The starting design is a 69-residue minibinder that lays two helices across a patch of strands and loops on its target, a DUF4402 domain-containing protein from a Sphingomonadales bacterium.

Target sequence: MKAFTKRALLIGAYCSASFAMAGAAHADTQTANGEATIVGAITLTPVDPLRFGRFASNGTGNTAVEVYVDGTVGCSGASLCGGGTTSAASFDVTASPNMAMTISTPGNFFLYDGPNSVEIGNIVFFGTNVTQVSYNNSSAVSDASGDLHFKMRAALWMLAGTPGGNFTGTFPVSVEYQ

Starting design: DERERRQIERMLQFLLSFMKEAIEAAEEIEEDERDGDDEGAEKNRRELMRLLRMMMEMIEQLRERQQRQ

Predicted complex (target, then binder):
Amino acid sequence: MKAFTKRALLIGAYCSASFAMAGAAHADTQTANGEATIVGAITLTPVDPLRFGRFASNGTGNTAVEVYVDGTVGCSGASLCGGGTTSAASFDVTASPNMAMTISTPGNFFLYDGPNSVEIGNIVFFGTNVTQVSYNNSSAVSDASGDLHFKMRAALWMLAGTPGGNFTGTFPVSVEYQ
Amino acid sequence: DERERRQIERMLQFLLSFMKEAIEAAEEIEEDERDGDDEGAEKNRRELMRLLRMMMEMIEQLRERQQRQ
């Protein structure tokens, strides 16, 4: 890409020389303002993982499990709901104080047990000074200490006939200044 | 944009399945009420409302995806 930059610079110099022949009486110098905002690095630390707990299909249809920000779950199409440990995902952020930020995920994702999968969707972020913009996307403001704490609730969708097992996986979450 | 289309398609597949479950829950409420089973009817009513709320959220997400296109 350095060759691209050299050609762009050469074209610019050629155009400047052409205008220089127009006349000296048009030269002017002005002052302009410059501004910059310097912000601290963002750290994002996962705290609680996203846990849907232990559940069983009722055998006839698809299954949904919702995990709420209080860590409880609601199920549809399940004969056992809320077993084991359940939690919304939670995160700690450090950043510059009182700064607007965006919390986001790319979209739905999957948890796996070998070749078998379940889909995770309806992703929403919650927290103090967190406002939903859309699914997978929220606005937030760090506090006066530069801290932000938020949770993620989601729904799990399992197709009928999915074998029982232990479904795990990872998902990306991003926080950035606005 | 093929990933976005497949995701929408999967959500519609689940949505249709959950509509069938909602209809079954409504039928069970009618049966419980005919049998005088007030506890069963109330349990099935709570299940129905949870399912409908989840389906409404899925529809809202689908609408958001269409508005971004």

From the binder's first helix, Phe14 and Phe18 rest on the target's Trp157, while Arg10 forms a salt bridge with the target's Glu119. The second helix adds Met54 and Met58 to this hydrophobic patch, pairs Glu57 with the target's Arg153, and sets Gln61 and Glu64 against the target's Tyr135.

Nothing here is measured in a lab: structures and outcomes alike are computed predictions. Each step makes one or more substitutions in the incumbent, the best binder so far, and is compared with it.

## Step 1: Position 64

True or false: p.Glu64Asn is predicted to bind less tightly than the incumbent? True. The binder's Glu64, on the second helix, lies against the target's Ser134 and Tyr135 and hydrogen-bonds to the Tyr135 backbone. Asparagine is shorter and uncharged, so it may not sustain that bond. The variant has no reliable pose in which to check.

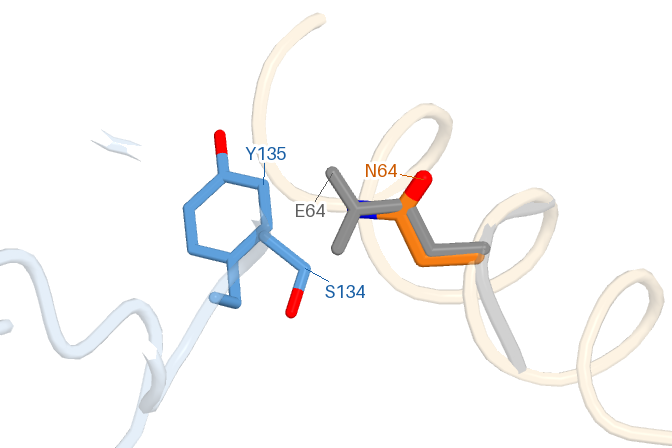
The p.Glu64Asn variant overlaid on the incumbent's pose, with the old side chain gray, the new one orange and the target's Ser134 and Tyr135 blue. In every panel, a dashed line is a polar contact in that particular model; the description keeps to bonds found in a majority of the models.

## Step 2: Position 11

Are p.Met11Gln and the incumbent expected to bind about equally? No, the variant is expected to bind worse. The binder's Met11, on the first helix, only grazes the target's Asn108, and the variant cannot be placed with confidence. So faint a contact does not explain the loss, though a polar amide may suit this spot less than a hydrophobic chain.

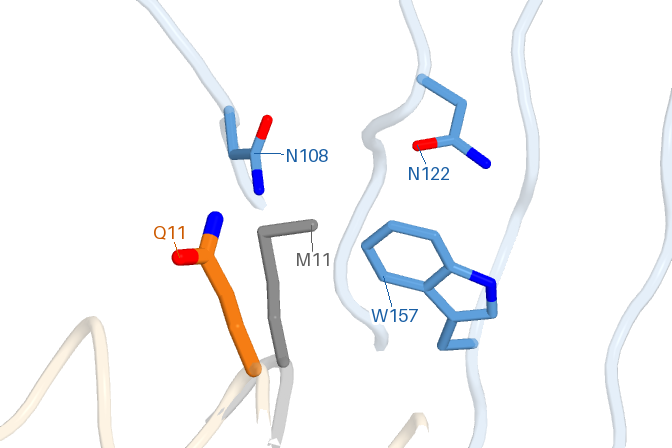
The p.Met11Gln variant overlaid on the incumbent's pose, near the target's Asn108, Asn122 and Trp157.

## Step 3: Position 60

With p.Glu60Arg, does the modelled binder become less sticky? Yes, it does. The binder's Glu60, on the second helix, just brushes the target's Tyr135. Arginine adds length and reverses the charge, either of which might be unwelcome, but the variant's placement is too uncertain to reveal a cause.

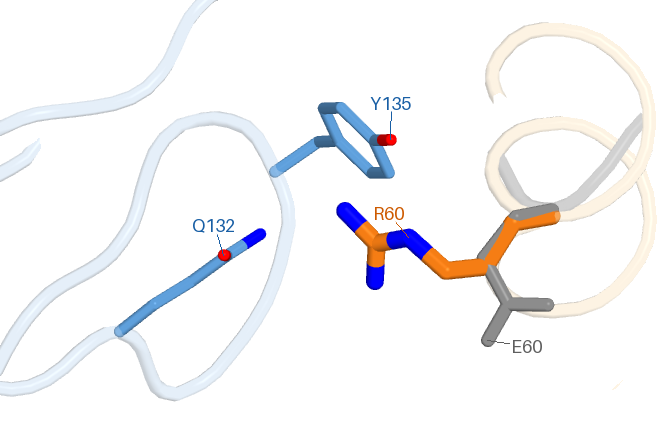
The p.Glu60Arg variant overlaid on the incumbent's pose, near the target's Gln132 and Tyr135.

## Step 4: Position 64

Does p.Glu64Gln weaken or strengthen the predicted grip? It weakens it, and no dependable pose emerges. Glutamine has about the reach of the binder's Glu64, so length alone cannot explain both results here. Both amides lack the negative charge, suggesting that a carboxylate is the better partner for the target's Tyr135 backbone. The starting design remains the incumbent.

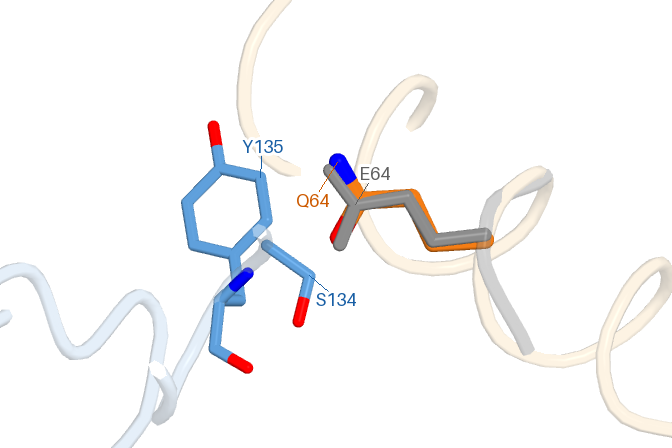
The p.Glu64Gln variant overlaid on the incumbent's pose, beside the target's Ser134 and Tyr135.

## Step 5: Position 47

What is the expected outcome of p.Glu47Ala? Binding likely improves, and the substitution is carried forward. The binder's Glu47, on the second helix, skims the target's Cys75, Ser76 and Gly77. Alanine makes no lasting contact, and the binder's Arg50 stops resting on the target's Gly74. No new contact explains the gain, but alanine favors helices and may remove a charge that had no partner.

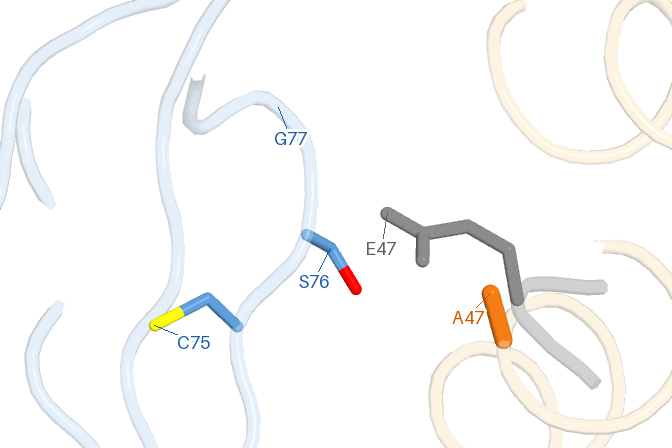
A close-up of p.Glu47Ala by the target's Cys75, Ser76 and Gly77.

## Step 6: Positions 10, 18, 21 and 50

Are p.Arg10Ile, p.Phe18Met, p.Glu21Ser and p.Arg50Thr together good or bad for predicted binding? Very bad, and the pose becomes uncertain.

In the incumbent, Arg10 lies on the target's Phe110 and pairs with its Glu119, a salt bridge isoleucine cannot make. The binder's Phe18 covers the target's Asn62, Thr63, Ala64 and Trp157, and its Glu21 hydrogen-bonds to the Asn62 backbone. Its Arg50 has only glancing contacts. A charge pair, a ring and a hydrogen bond are at stake together, so no single substitution can take the blame.

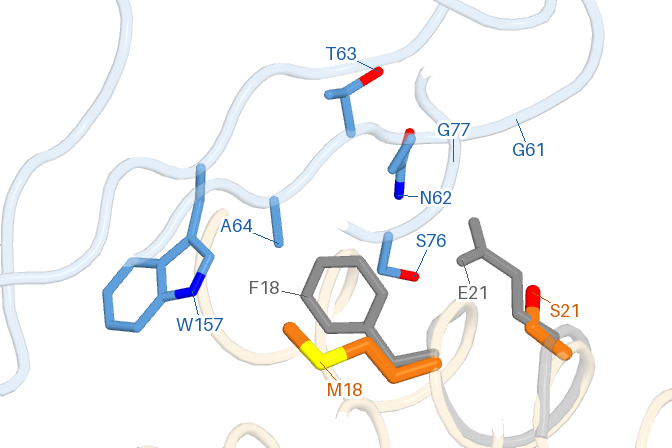
A close-up of p.Phe18Met and p.Glu21Ser near the target's Gly61, Asn62, Thr63, Ala64 and Trp157.

## Step 7: Position 14

True or false: p.Phe14Trp is predicted to loosen binding? False, the prediction is much tighter binding, and this variant becomes the incumbent. The binder's Phe14 nestles against the target's Asn62, Trp157, Met158 and Leu159. Tryptophan keeps all of these and also reaches the target's Glu119, touching it and forming a hydrogen bond.

The indole ring offers a broader face and an NH donor that phenylalanine lacks. That combination plausibly suits a hydrophobic patch with an acid at its edge.

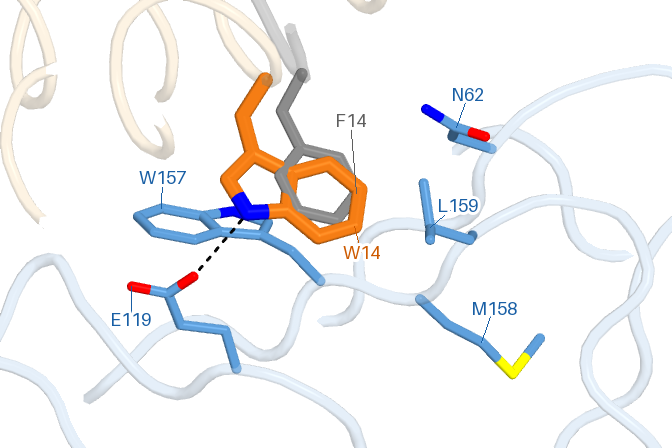
A close-up of p.Phe14Trp among the target's Asn62, Glu119, Trp157, Met158 and Leu159.

## Step 8: Position 7

Should p.Gln7Ala bind about as well as the incumbent, according to the prediction? Yes, about equally. The binder's Gln7, early in the first helix, leans on the target's Asn108, and alanine gives up that contact. It apparently contributes little in this design. With no gain, Gln7 stays.

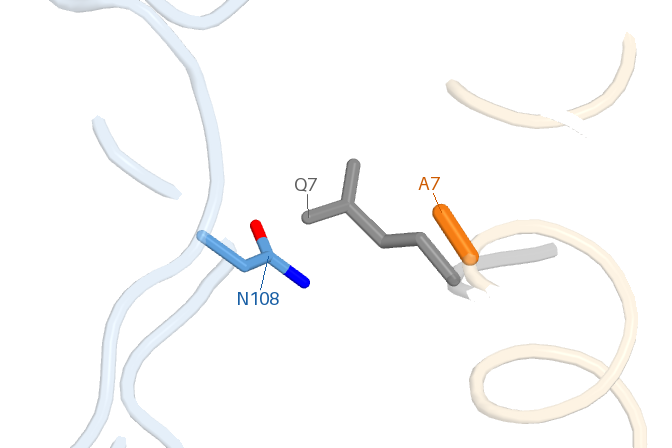
A close-up of p.Gln7Ala near the target's Asn108.

## Step 9: Position 61

Does p.Gln61Asn make the modelled binder less sticky? No, it becomes stickier, and the substitution is kept. Both amides hydrogen-bond to the target's Asn122 and sit against its Tyr135. The differences appear elsewhere: the binder's Gln7 gains a hydrogen bond to the target's Asn108 backbone, and its Glu60 trades a hydrogen bond with Tyr135 for close packing. The shorter side chain may let the helices settle more comfortably.

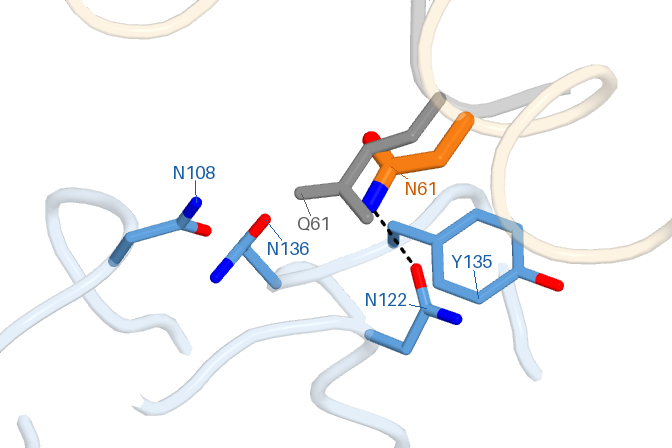
A close-up of p.Gln61Asn with the target's Asn108, Asn122, Tyr135 and Asn136.

## Step 10: Position 54

Is the computed grip weaker or stronger with p.Met54Leu? Weaker, so methionine stays. The binder's Met54 fits against the target's Ala64, Glu66 and Trp157, whereas leucine only grazes these and the target's Asn122. Both side chains are hydrophobic, which points to shape: long, flexible methionine probably follows a surface that branched leucine cannot.

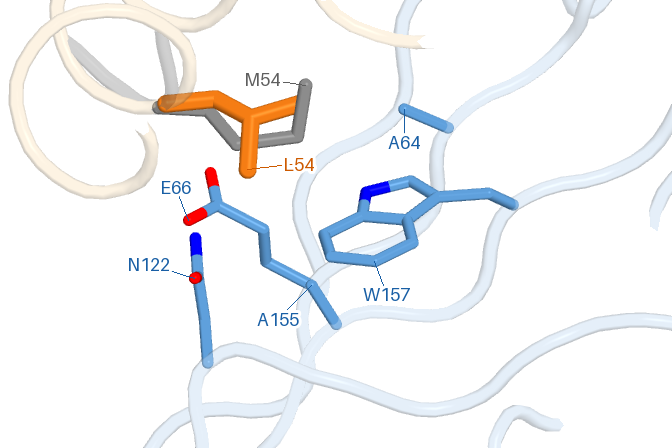
A close-up of p.Met54Leu near the target's Ala64, Glu66, Asn122 and Trp157.

## Step 11: Position 13

What should we expect of p.Gln13Arg? Binding is likely comparable, and the incumbent stands. Although it adjoins the binder's Trp14, position 13 makes no consistent target contact with either side chain. The added charge seems to find nothing to act on.

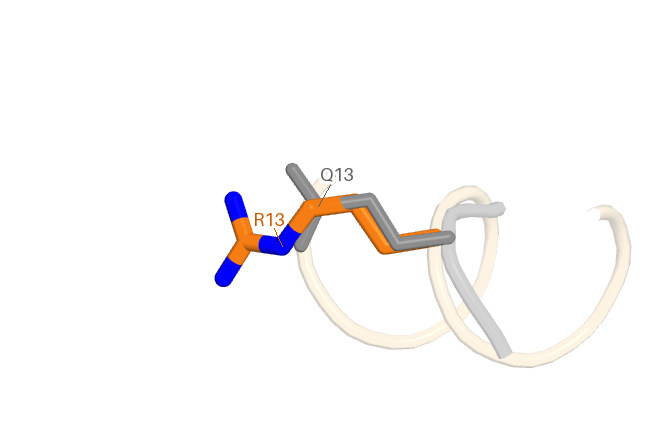
A close-up of p.Gln13Arg, with no target residue near enough to draw.

## Step 12: Positions 18, 21, 51 and 57

Is the combination of p.Phe18Tyr, p.Glu21Val, p.Leu51Lys and p.Glu57Met good or bad for modelled binding? It is very bad, leaving no trustworthy pose.

Tyrosine adds a hydroxyl where the binder's Phe18 meets the target's Ala64 and Trp157. Valine cannot replace the side-chain hydrogen bonding of the binder's Glu21, which lies by the target's Gly61 and Asn62. Lysine brings charge where the binder's Leu51 touches the target's Ser76, and methionine cannot pair with the target's Arg153. Any of these could contribute.

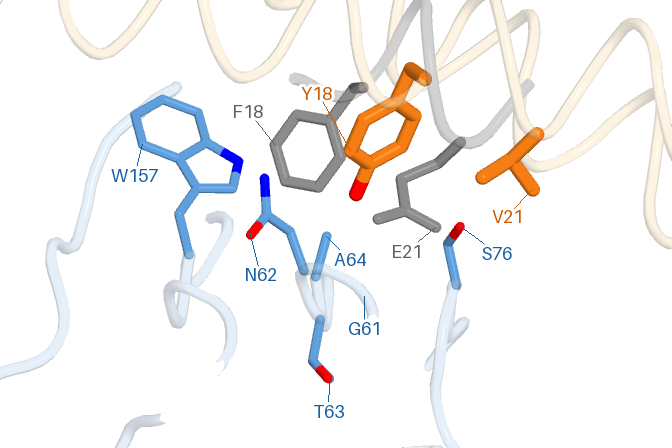
A close-up of p.Phe18Tyr and p.Glu21Val near the target's Gly61, Asn62, Thr63, Ala64 and Trp157.

## Step 13: Position 67

True or false: p.Gln67Glu lowers predicted affinity? False, it is roughly unchanged, and the substitution is not adopted. Near the end of the binder's second helix, neither glutamine nor glutamate engages the target steadily, which probably explains why the charge makes so little difference.

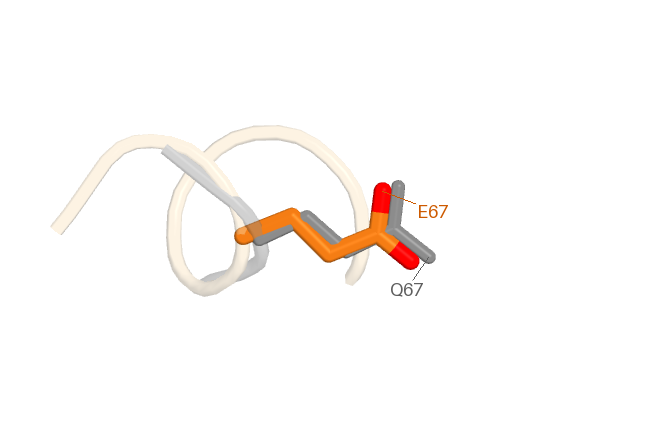
A close-up of p.Gln67Glu, with no target residue close enough to show.

## Step 14: Positions 18, 21, 57 and 65

Is a variant with p.Phe18Val, p.Glu21Gly, p.Glu57Asp and p.Arg65Asn expected to match the incumbent? No, it is expected to bind far worse, and its placement is unreliable.

Valine removes the ring lying on the target's Trp157, and glycine removes a hydrogen-bonding side chain while making the helix less stable. Aspartate keeps its charge but has less reach toward the target's Arg153. Asparagine is much shorter than the binder's Arg65, which hydrogen-bonds to the target's Asn108. Every side chain shrinks, but their separate effects are unknown.

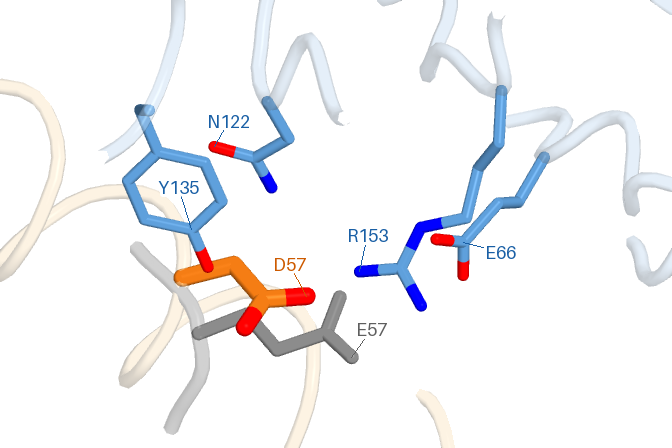
A close-up of p.Glu57Asp with the target's Glu66, Asn122, Tyr135 and Arg153.

## Step 15: Positions 14, 21, 57 and 60

With p.Trp14Ala, p.Glu21His, p.Glu57Val and p.Glu60Met, is the binder predicted to be less sticky? Yes, far less, with no convincing pose.

Alanine strips away the indole that spans the target's Trp157, Leu159 and Glu119, a natural suspect after step 7. However, the binder also loses the glutamates that meet the target's Asn62, Arg153 and Tyr135, so the damage may be shared.

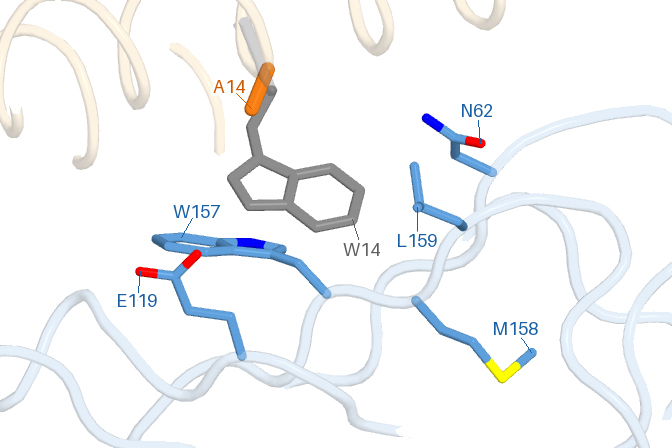
The p.Trp14Ala substitution overlaid on the incumbent's pose, among the target's Asn62, Glu119, Trp157, Met158 and Leu159.

## Step 16: Position 69

Does p.Gln69Leu weaken or strengthen the computed grip? Neither, it is essentially unchanged, and glutamine stays. This is the binder's last residue, beyond the second helix. Neither side chain holds on to the target, so leucine's hydrophobic surface apparently goes unused.

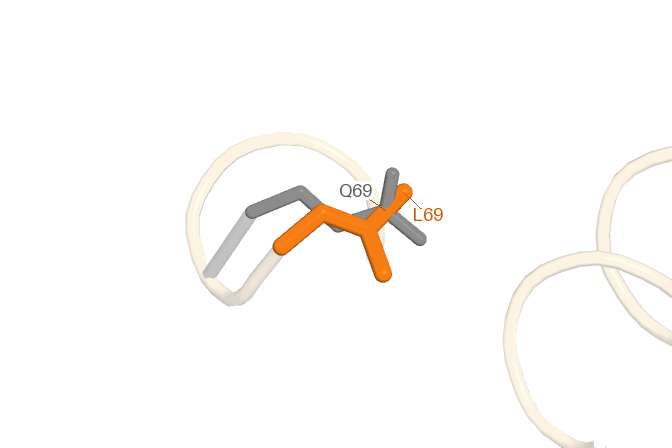
A close-up of p.Gln69Leu, with no target residue within drawing range.

## Step 17: Position 57

What is the prediction for p.Glu57Leu? Binding is likely impaired, so the incumbent holds. The binder's Glu57 forms a salt bridge with the target's Arg153 but also sits near its like-charged Glu66. Leucine removes both attraction and repulsion, and merely brushes these residues and the target's Asn122 and Tyr135.

The binder's Glu60 gains a hydrogen bond to Tyr135, but its Trp14 and Met54 lose their packing on the target's Glu119 and Ala64, respectively. The salt bridge appears to be worth more than the repulsion costs.

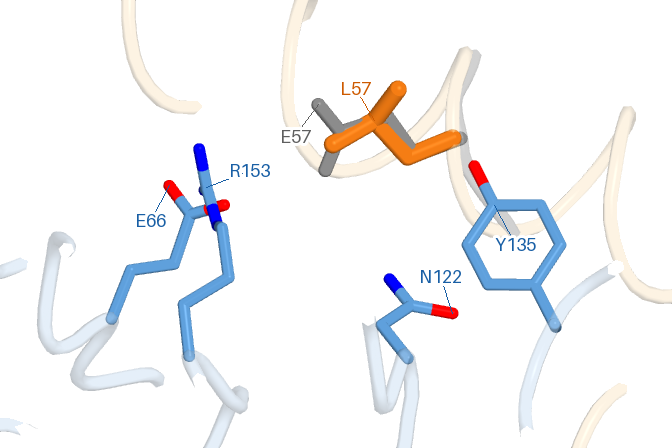
A close-up of p.Glu57Leu among the target's Glu66, Asn122, Tyr135 and Arg153.

## Step 18: Positions 7, 21, 30 and 60

Are p.Gln7Glu, p.Glu21Gln, p.Glu30Ile and p.Glu60Val together good or bad for predicted binding? Good, and all four are carried forward.

The binder's Glu7 keeps glutamine's contacts with the target's Gly107 and Asn108, including the backbone hydrogen bond. Its Gln21 retains the contact with the target's Gly61 and the bond to the Asn62 backbone, and now nestles against Asn62 too. Its Val60 lies on the target's Tyr135 as glutamate did, while its Ile30 stays clear of the target.

Meanwhile, the binder's Trp14 and Glu64 stop packing on the target's Glu119 and Tyr135, though both hydrogen bonds survive. Valine may be a better companion for an aromatic ring, but the gain belongs to the set as a whole.

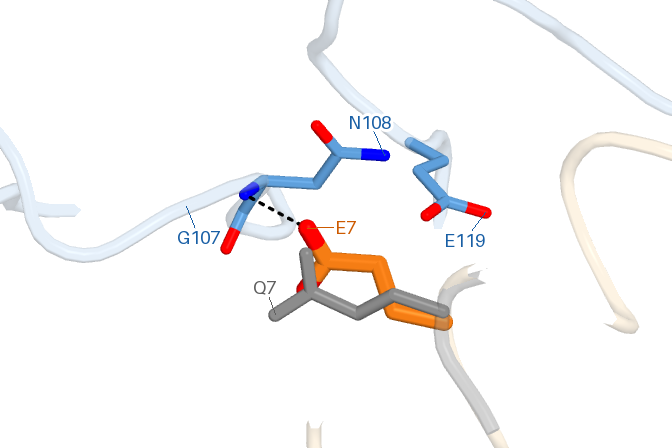
A close-up of p.Gln7Glu with the target's Gly107, Asn108 and Glu119.

## What this target wants

The best design comes from step 18 and carries p.Gln7Glu, p.Phe14Trp, p.Glu21Gln, p.Glu30Ile, p.Glu47Ala, p.Glu60Val and p.Gln61Asn. It is predicted to bind far better than the starting design, with a confidently modelled interface.

Final design: DERERREIERMLQWLLSFMKQAIEAAEEIIEDERDGDDEGAEKNRRALMRLLRMMMEMIVNLRERQQRQ

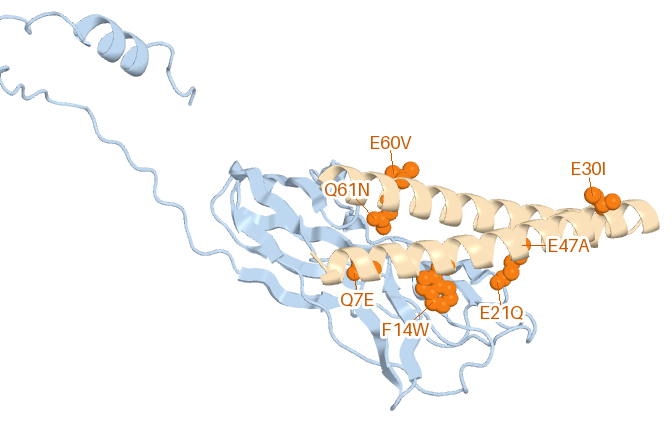
The whole final complex, with the target pale blue, the binder pale orange and the side chains that differ from the start as orange spheres.

The predictions favor a hydrophobic center around the target's Trp157, built from the binder's Met11, Trp14, Phe18, Met54 and Met58. Tryptophan at 14 gives the largest gain, probably by combining a broad ring with a hydrogen bond to the target's Glu119. Methionine is preferred to glutamine at 11 and to leucine at 54.

Around that center, they favor well-matched polar side chains on the binder: glutamate at 57 for the target's Arg153, asparagine at 61 for its Asn122, and glutamate at 64 for its Tyr135 backbone. The binder's Arg10, Phe18 and Gln21 also look worth keeping, although these positions change only in groups. Alanine suits position 47, while the substitutions tried at 13, 67 and 69 make little difference.

The predictions discourage neutral amides at 64, arginine at 60, giving up the salt bridge at 57, and replacing several of the binder's aromatic and charged contacts at once.